Client: The target is the thiol reductase thioredoxin from Burkholderiales: MPSLNSDKKSWWMLCLCAEWCNVCRALRPEFESLATDWPHIRFAWVDVEDEEALVGELEIETFPTLLIGDADEVRFLGPVQPRAQVLARLLAGLTSGDGVALDDSLALAALKAVIQSRG

The starting nanobody, numbered sequentially along its chain, is: QVQLQESGGGLVQPGSSLRLSCAASGFIFSDDTMAWVRQAPGKGPEWVSSIEWDGIIAWYATSVKGRFSISRDNPSKTLYLQMNSLRPEDSAVYYCARLELGELGLQRLYRGQGTQVTVSS

Folding the sequences together gives this model.
């Protein structure tokens, strides 16, 4: 389903992981299935070791870590319990509130790079 | 404090076998998934294999499947990697890694200092 507003930047939900992370591997099918419940949000799986160029200098050591926002603003960056219900509640909270954008230039650069590459 | 000490690397010819060992201390070894990762000069890290806490289930990267075997001995707190049919492409520093599982199900990787494996004629 296309975005509700084709001229507005769509939100993206990035799951940042590494190939060695078995809890990430177990989460991935649920993450992809969750995307069907949020057709206006782009979901992307990013391996921080394989895609170092996209992630840049952003350092993530704990997985899974979510990076959520659009090309202008980061709305969330942090590790999240690897359960689809937790991810869904986070998205519901972020999309329904007047949240404050995070001031994290490395996270924004990574988000922009992924959006540019996969968008 | 977590300590991981790898050993067993060396210079061998293609087709040879090596067995790497990793002595672990400073954490409850039998609680955590353990792994081997490797890094060749000028390349990023590459995951090789992981083994669950009880040693029953293991996973392998496609590049090593069928040639490498991961195992663990929980009483001696030792992780192993048996490497058979070695190829020049397997040359790398091999790191023992602990995959710490936190109470919220989050995972973080700790690695040792590594042991050099060089496969060359």
């Amino acid at each position: 389903m296309p975005s509700l507003n084709s001229d507005k930047k769509s939100w993206w939900m990035l799951c940042l992981c590494a190939e060695w992370c078995n809890v990430c591997r177990a989460l991935r099918p649920e993450f992809e299935s969750l995307a069907t419940d949020w057709p206006h949000i782009r979901f992307a799986w990013v391996d921080v070791e394989d895609e170092e160029a996209l992630v840049g200098e952003l350092e993530i050591e704990t997985f899974p870590t979510l990076l959520i926002g659009d090309a202008d603003e980061v709305r969330f960056l942090g590790p999240v319990q690897p359960r689809a219900q937790v991810l869904a509640r986070l998205l519901a909270g972020l999309t329904s509130g007047d949240g404050v954008a995070l001031d994290d230039s490395l996270a924004l650069a990574a988000l922009k790079a992924v959006i540019q590459s996969r968008g | 404090q977590v300590q991981l000490q790898e050993s067993g690397g060396g210079l061998v010819q293609p087709g040879s076998s090596l067995r790497l060992s990793c002595a672990a201390s400073g954490f409850i070894f039998s609680d955590d998934t353990m792994a081997w990762v490797r890094q060749a000069p000028g390349k990023g890290p590459e995951w090789v294999s992981s083994i669950e806490w009880d040693g029953i289930i293991a996973w392998y990267a496609t590049s090593v499947k069928g040639r490498f075997s991961i195992s663990r001995d929980n009483p001696s707190k030792t992780l192993y990697l048996q490497m058979n049919s070695l190829r020049p492409e397997d040359s790398a520093v091999y790191y023992c890694a602990r995959l710490e599982l936190g109470e919220l199900g989050l995972q973080r990787l700790y690695r040792g200092q590594g042991t050099q494996v060089t496969v060359s004629s």

Consultant: Every structure and outcome here comes from computational prediction and an assessment of the modelled interface, with nothing measured.

Client: What does L106T, in the binder's CDR3, do?

Consultant: Predicted affinity rises sharply, and this variant becomes the parent. Leucine lies against target T62, P79 and V80, whereas threonine sits against T62, F63 and P64. Binder L104 now takes over the contacts with target P79 and V80. The smaller side chain probably lets the loop settle so that it covers both patches.

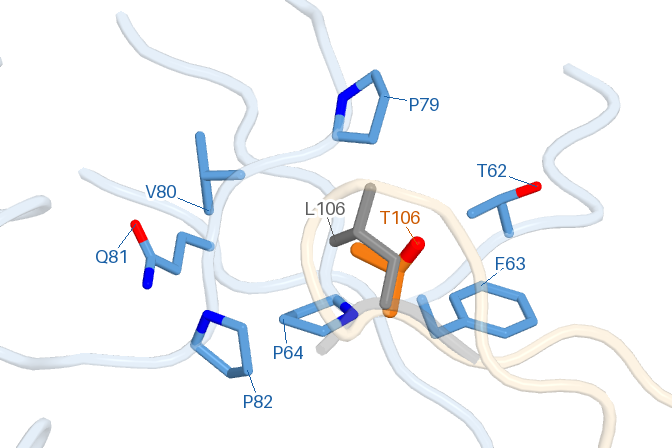
L106T beside target T62, F63, P64 and P79 to P82, with the old side chain gray, the new one orange and the target's residues blue. Throughout, dashed lines are the polar contacts of just the one model drawn; a bond that most other predictions lack is treated as absent in the text.

Client: And L104E, in the same loop?

Consultant: It ranks far lower than the parent. Leucine rests on target P79 and V80, while glutamate leaves them for Q81. A charged side chain is likely a poor match for that nonpolar patch.

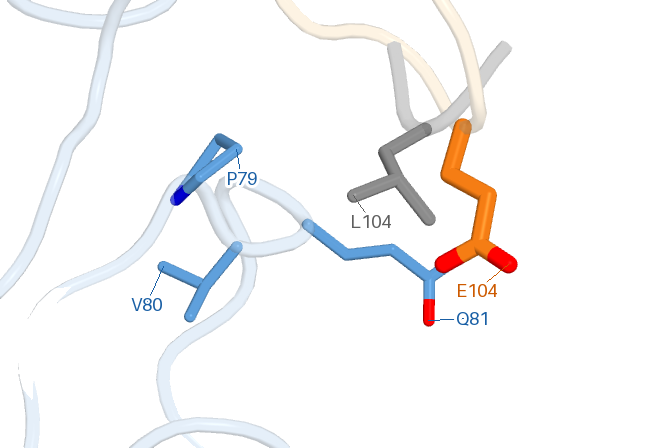
L104E with target P79, V80 and Q81.

Client: What about L104G?

Consultant: Predicted affinity is lower. Glycine has no side chain to cover target P79 and V80, and only grazes Q81 and P82. This suggests that the leucine's hydrophobic contact is useful in itself.

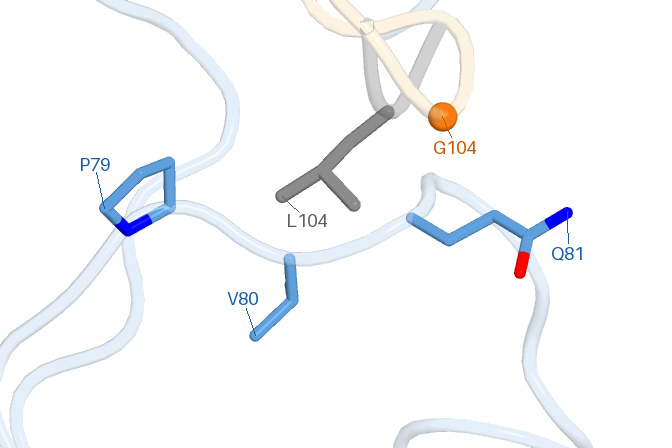
L104G near target P79, V80 and Q81.

Client: How does S50W, in CDR2, fare?

Consultant: It is predicted to destabilize the complex greatly. The parent's serine just brushes target W20, and the variant cannot be placed on the target reliably, so there are no new contacts to read. There may simply be no room for an indole ring.

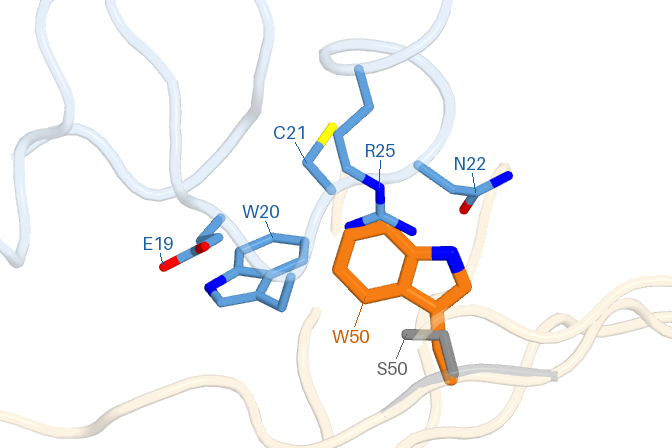
S50W laid onto the parent's pose, with target E19, W20, C21, N22 and R25.

Client: Back in CDR3, what happens with Q107L?

Consultant: Predicted affinity falls steeply. Glutamine lies against target C21 and V23, and hydrogen-bonds to the backbone of N22 and V23 and to the N22 side chain. Its own backbone also pairs with that of target F63. The leucine variant has no dependable binding geometry, plausibly because its side chain cannot form hydrogen bonds.

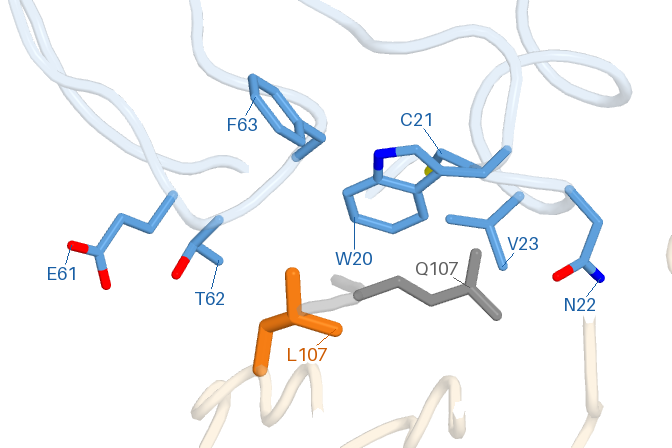
Q107L laid onto the parent's pose, among target W20 to V23 and E61 to F63.

Client: And G105I, also in CDR3?

Consultant: That substitution is predicted to be very harmful. Glycine makes only glancing contact with target V23 and P82, and with isoleucine the binder's placement becomes uncertain. The contacts don't explain so large a loss, though the loop may need glycine's small size or backbone freedom.

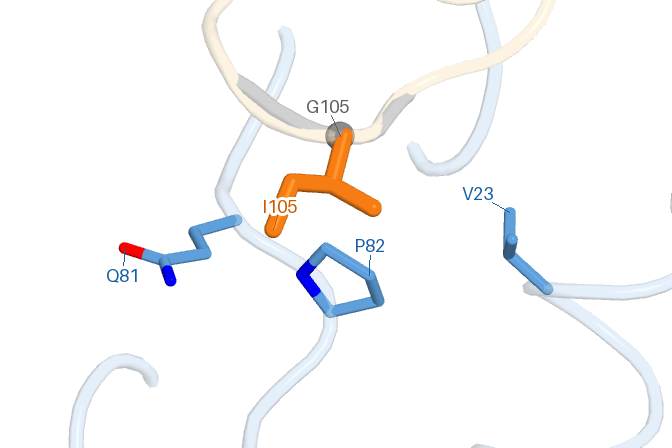
G105I with target V23, Q81 and P82.

Client: What does L99M do, earlier in that loop?

Consultant: The variant ranks lower. Both leucine and methionine lean on target W20, so the contacts don't account for the difference. The branched leucine might fit the ring better from this position.

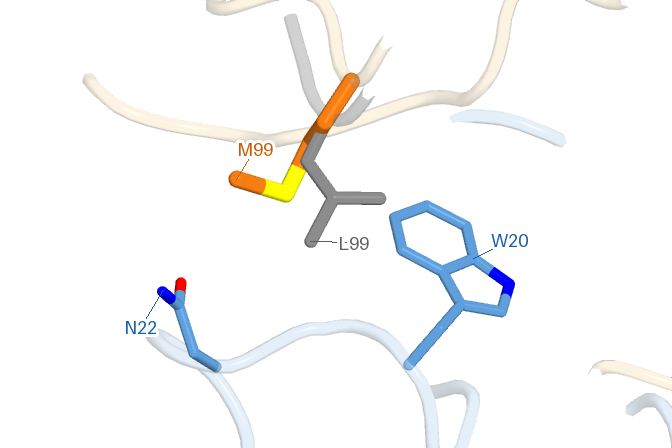
L99M beside target W20 and N22.

Client: How about T106A?

Consultant: Predicted affinity is much lower. Threonine nestles against target T62, F63 and P64, whereas alanine yields no trustworthy model of the complex. Being smaller than leucine is evidently not enough, and alanine probably leaves too much of this site unfilled.

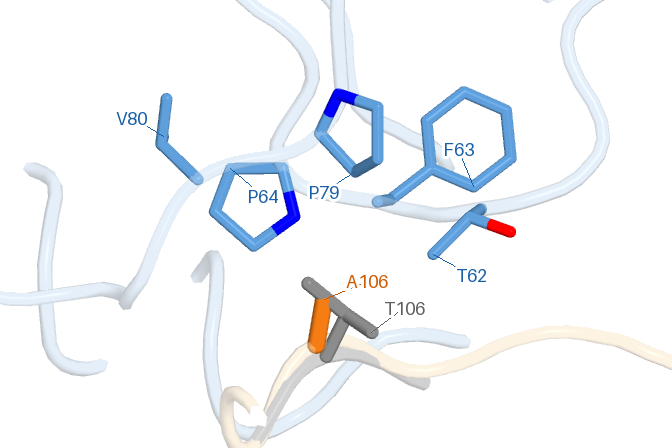
T106A with target T62, F63, P64, P79 and V80.

Client: What is the result for Q107M?

Consultant: It is predicted to destabilize the complex severely. Methionine keeps the contacts with target C21 and V23 and the backbone pairing with F63, but the hydrogen bonds to N22 and V23 disappear. Binder L104 also comes away from target P79 and V80. A side chain of similar length thus seems unable to replace the amide, which may hold the whole loop in place.

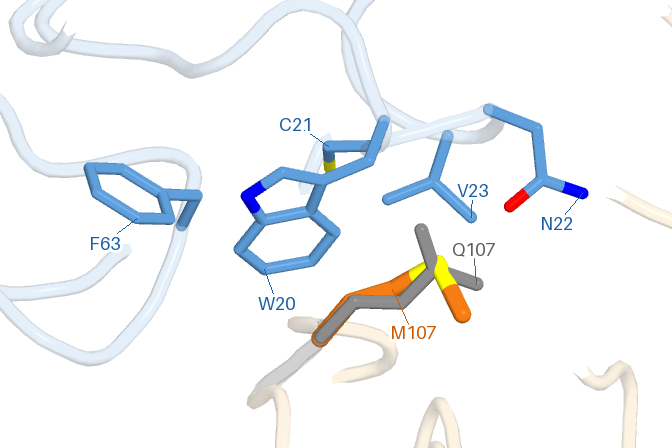
Q107M among target W20, C21, N22, V23 and F63.

Client: And T106I?

Consultant: This one ranks far lower. Isoleucine keeps target T62 but trades F63 and P64 for P79 and V80, much like the starting leucine. Binder L104 loses its hold on that patch, and a new contact between binder R108 and target T62 does not compensate. Larger hydrophobic residues at 106 appear to compete with L104 for the same surface.

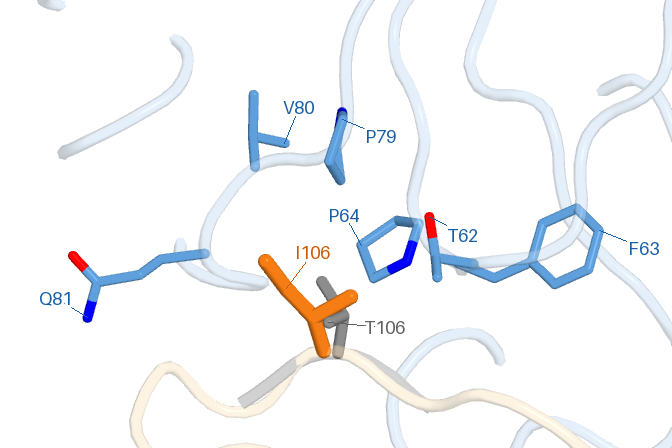
T106I beside target T62 to P64 and P79 to Q81.

Client: What does S50V do?

Consultant: Predicted affinity falls a long way. Serine sits at the edge of target W20, and with valine no reliable arrangement emerges. Valine is far smaller than tryptophan, yet both fare badly, so the position may be very cramped or may need serine's hydroxyl.

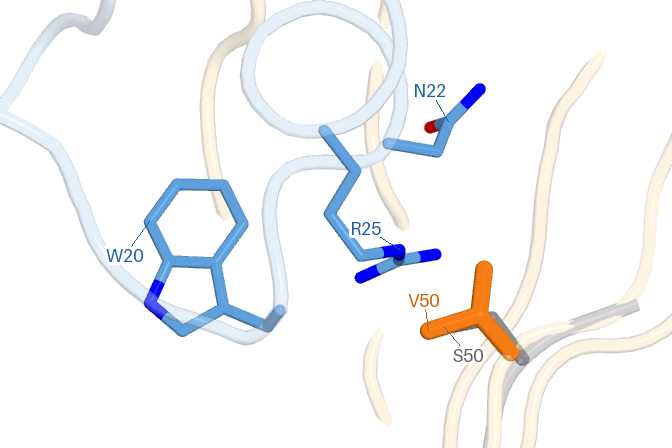
S50V laid onto the parent's pose, with target W20, N22 and R25.

Client: How does L109M, in CDR3, compare?

Consultant: Predicted affinity is higher, so M109 joins T106 in the parent. Both side chains lie on target W20, and binder L104 loses its contact with target V80, so the contacts offer no clear reason for the gain. Flexible methionine may follow the ring more closely here, although the same exchange at binder position 99 ranks lower.

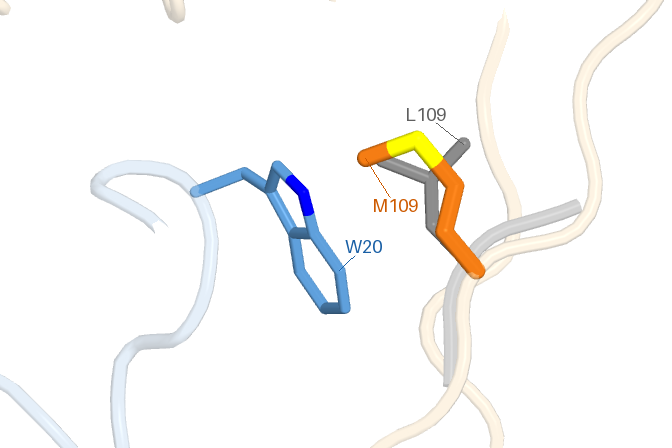
L109M next to target W20.

Client: What about T33D, in CDR1?

Consultant: It is predicted to be helpful and is carried forward. Threonine scarcely reaches target N22, whereas aspartate hydrogen-bonds to it. Binder S50 also gains a hydrogen bond to N22, while binder Q107 gives up its bond to that side chain. In addition, binder W59 comes against target R25, and binder L104 regains target V80. A carboxylate is a good acceptor for asparagine's amide, though the benefit may come partly from these surrounding adjustments.

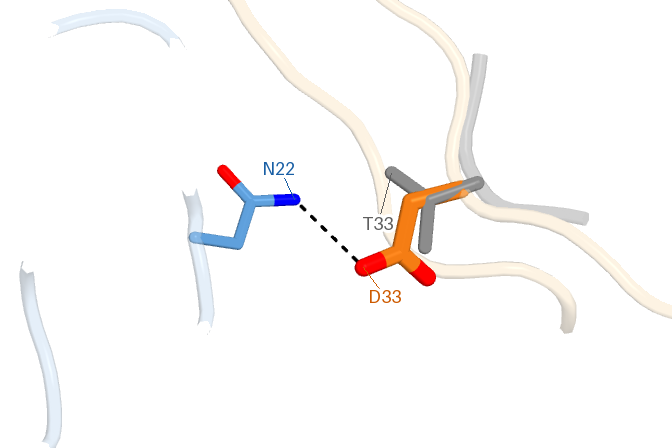
T33D next to target N22.

Client: On that parent, what does L104W do?

Consultant: It ranks lower. Tryptophan contacts target Q81 in place of P79 and V80. Hydrophobic character alone seems insufficient, and the large ring probably cannot sit where leucine does.

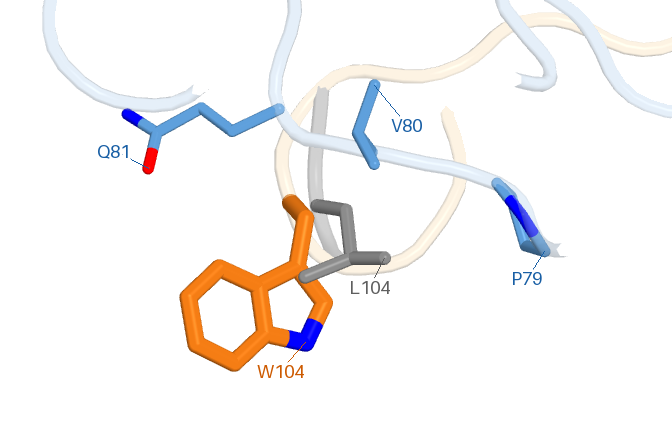
L104W with target P79, V80 and Q81.

Client: And D33H?

Consultant: Predicted affinity falls sharply. Histidine only skims target N22, and aspartate's hydrogen bond is gone. So are binder S50's bond to N22, binder W59's contact with target R25 and binder L104's contact with target P79. This supports the idea that aspartate helps organize the interface beyond its own bond.

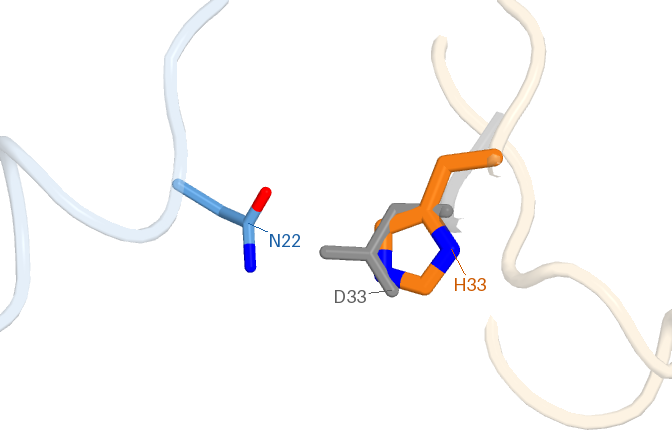
D33H beside target N22.

Client: What happens with Q107W?

Consultant: The substitution is predicted to be highly harmful. In this parent, glutamine touches target V23 and hydrogen-bonds to the backbone of N22, V23 and F63. Tryptophan leaves the complex without a credible pose. Like leucine and methionine it lacks the side-chain amide, and its bulk may add to the problem.

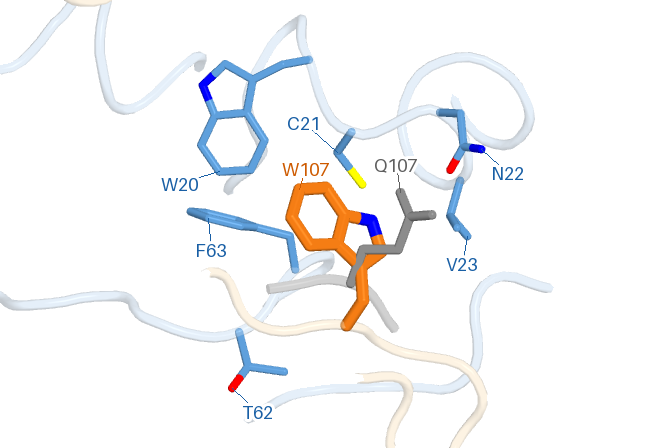
Q107W laid onto the parent's pose, among target W20 to V23, T62 and F63.

Client: How does L99Q fare?

Consultant: Predicted affinity is essentially unchanged, and the parent keeps leucine. Glutamine still rests on target W20 and adds a hydrogen bond to its backbone. Binder E52 gains a bond to target N22, and binder W59 bonds to the backbone of target E19 and touches W20. Meanwhile, binder W47 loses target R25, and binder S50 loses its bond to target N22. These gains and losses may roughly cancel.

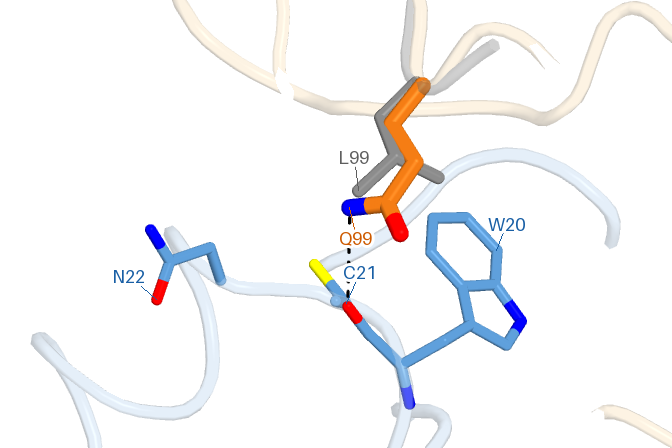
L99Q with target W20, C21 and N22.

Client: Which design ranks highest overall?

Consultant: The one carrying T33D, L106T and L109M, which ranks far higher than the start and has a confidently predicted interface. Its sequence is: QVQLQESGGGLVQPGSSLRLSCAASGFIFSDDDMAWVRQAPGKGPEWVSSIEWDGIIAWYATSVKGRFSISRDNPSKTLYLQMNSLRPEDSAVYYCARLELGELGTQRMYRGQGTQVTVSS

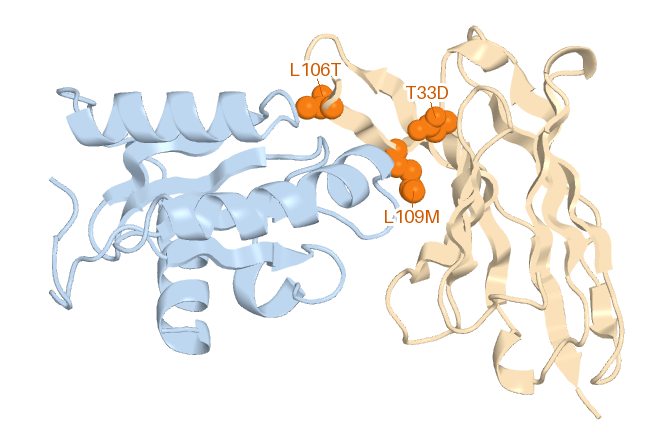
The whole final complex, with the target pale blue, the binder pale orange and the side chains that differ from the start as orange spheres.

Client: So what does this target want from a binder?

Consultant: The predictions favor an interface carried mainly by CDR3. Binder Q107 supplies an amide for the target backbone at N22 and V23, and pairs its own backbone with target F63. Binder T106 fits against target T62 and F63, leaving P79 and V80 to a medium-sized aliphatic residue, binder L104.

Around target W20, they favor methionine at binder position 109 and either leucine or glutamine at 99. For target N22, they favor small polar partners, binder D33 and S50. Binder W47 covers target E19, W20 and R25, binder W59 lies on target N22 and R25, and binder R108 forms a salt bridge with target E61, though no variant tests those binder positions.

The predictions argue against hydrophobic replacements for binder Q107 or S50, isoleucine in place of G105, histidine at 33 and methionine at 99. At 106, avoid both alanine and the larger aliphatic residues. At 104, avoid glutamate, glycine and tryptophan, all of which lose contact with the target's nonpolar patch.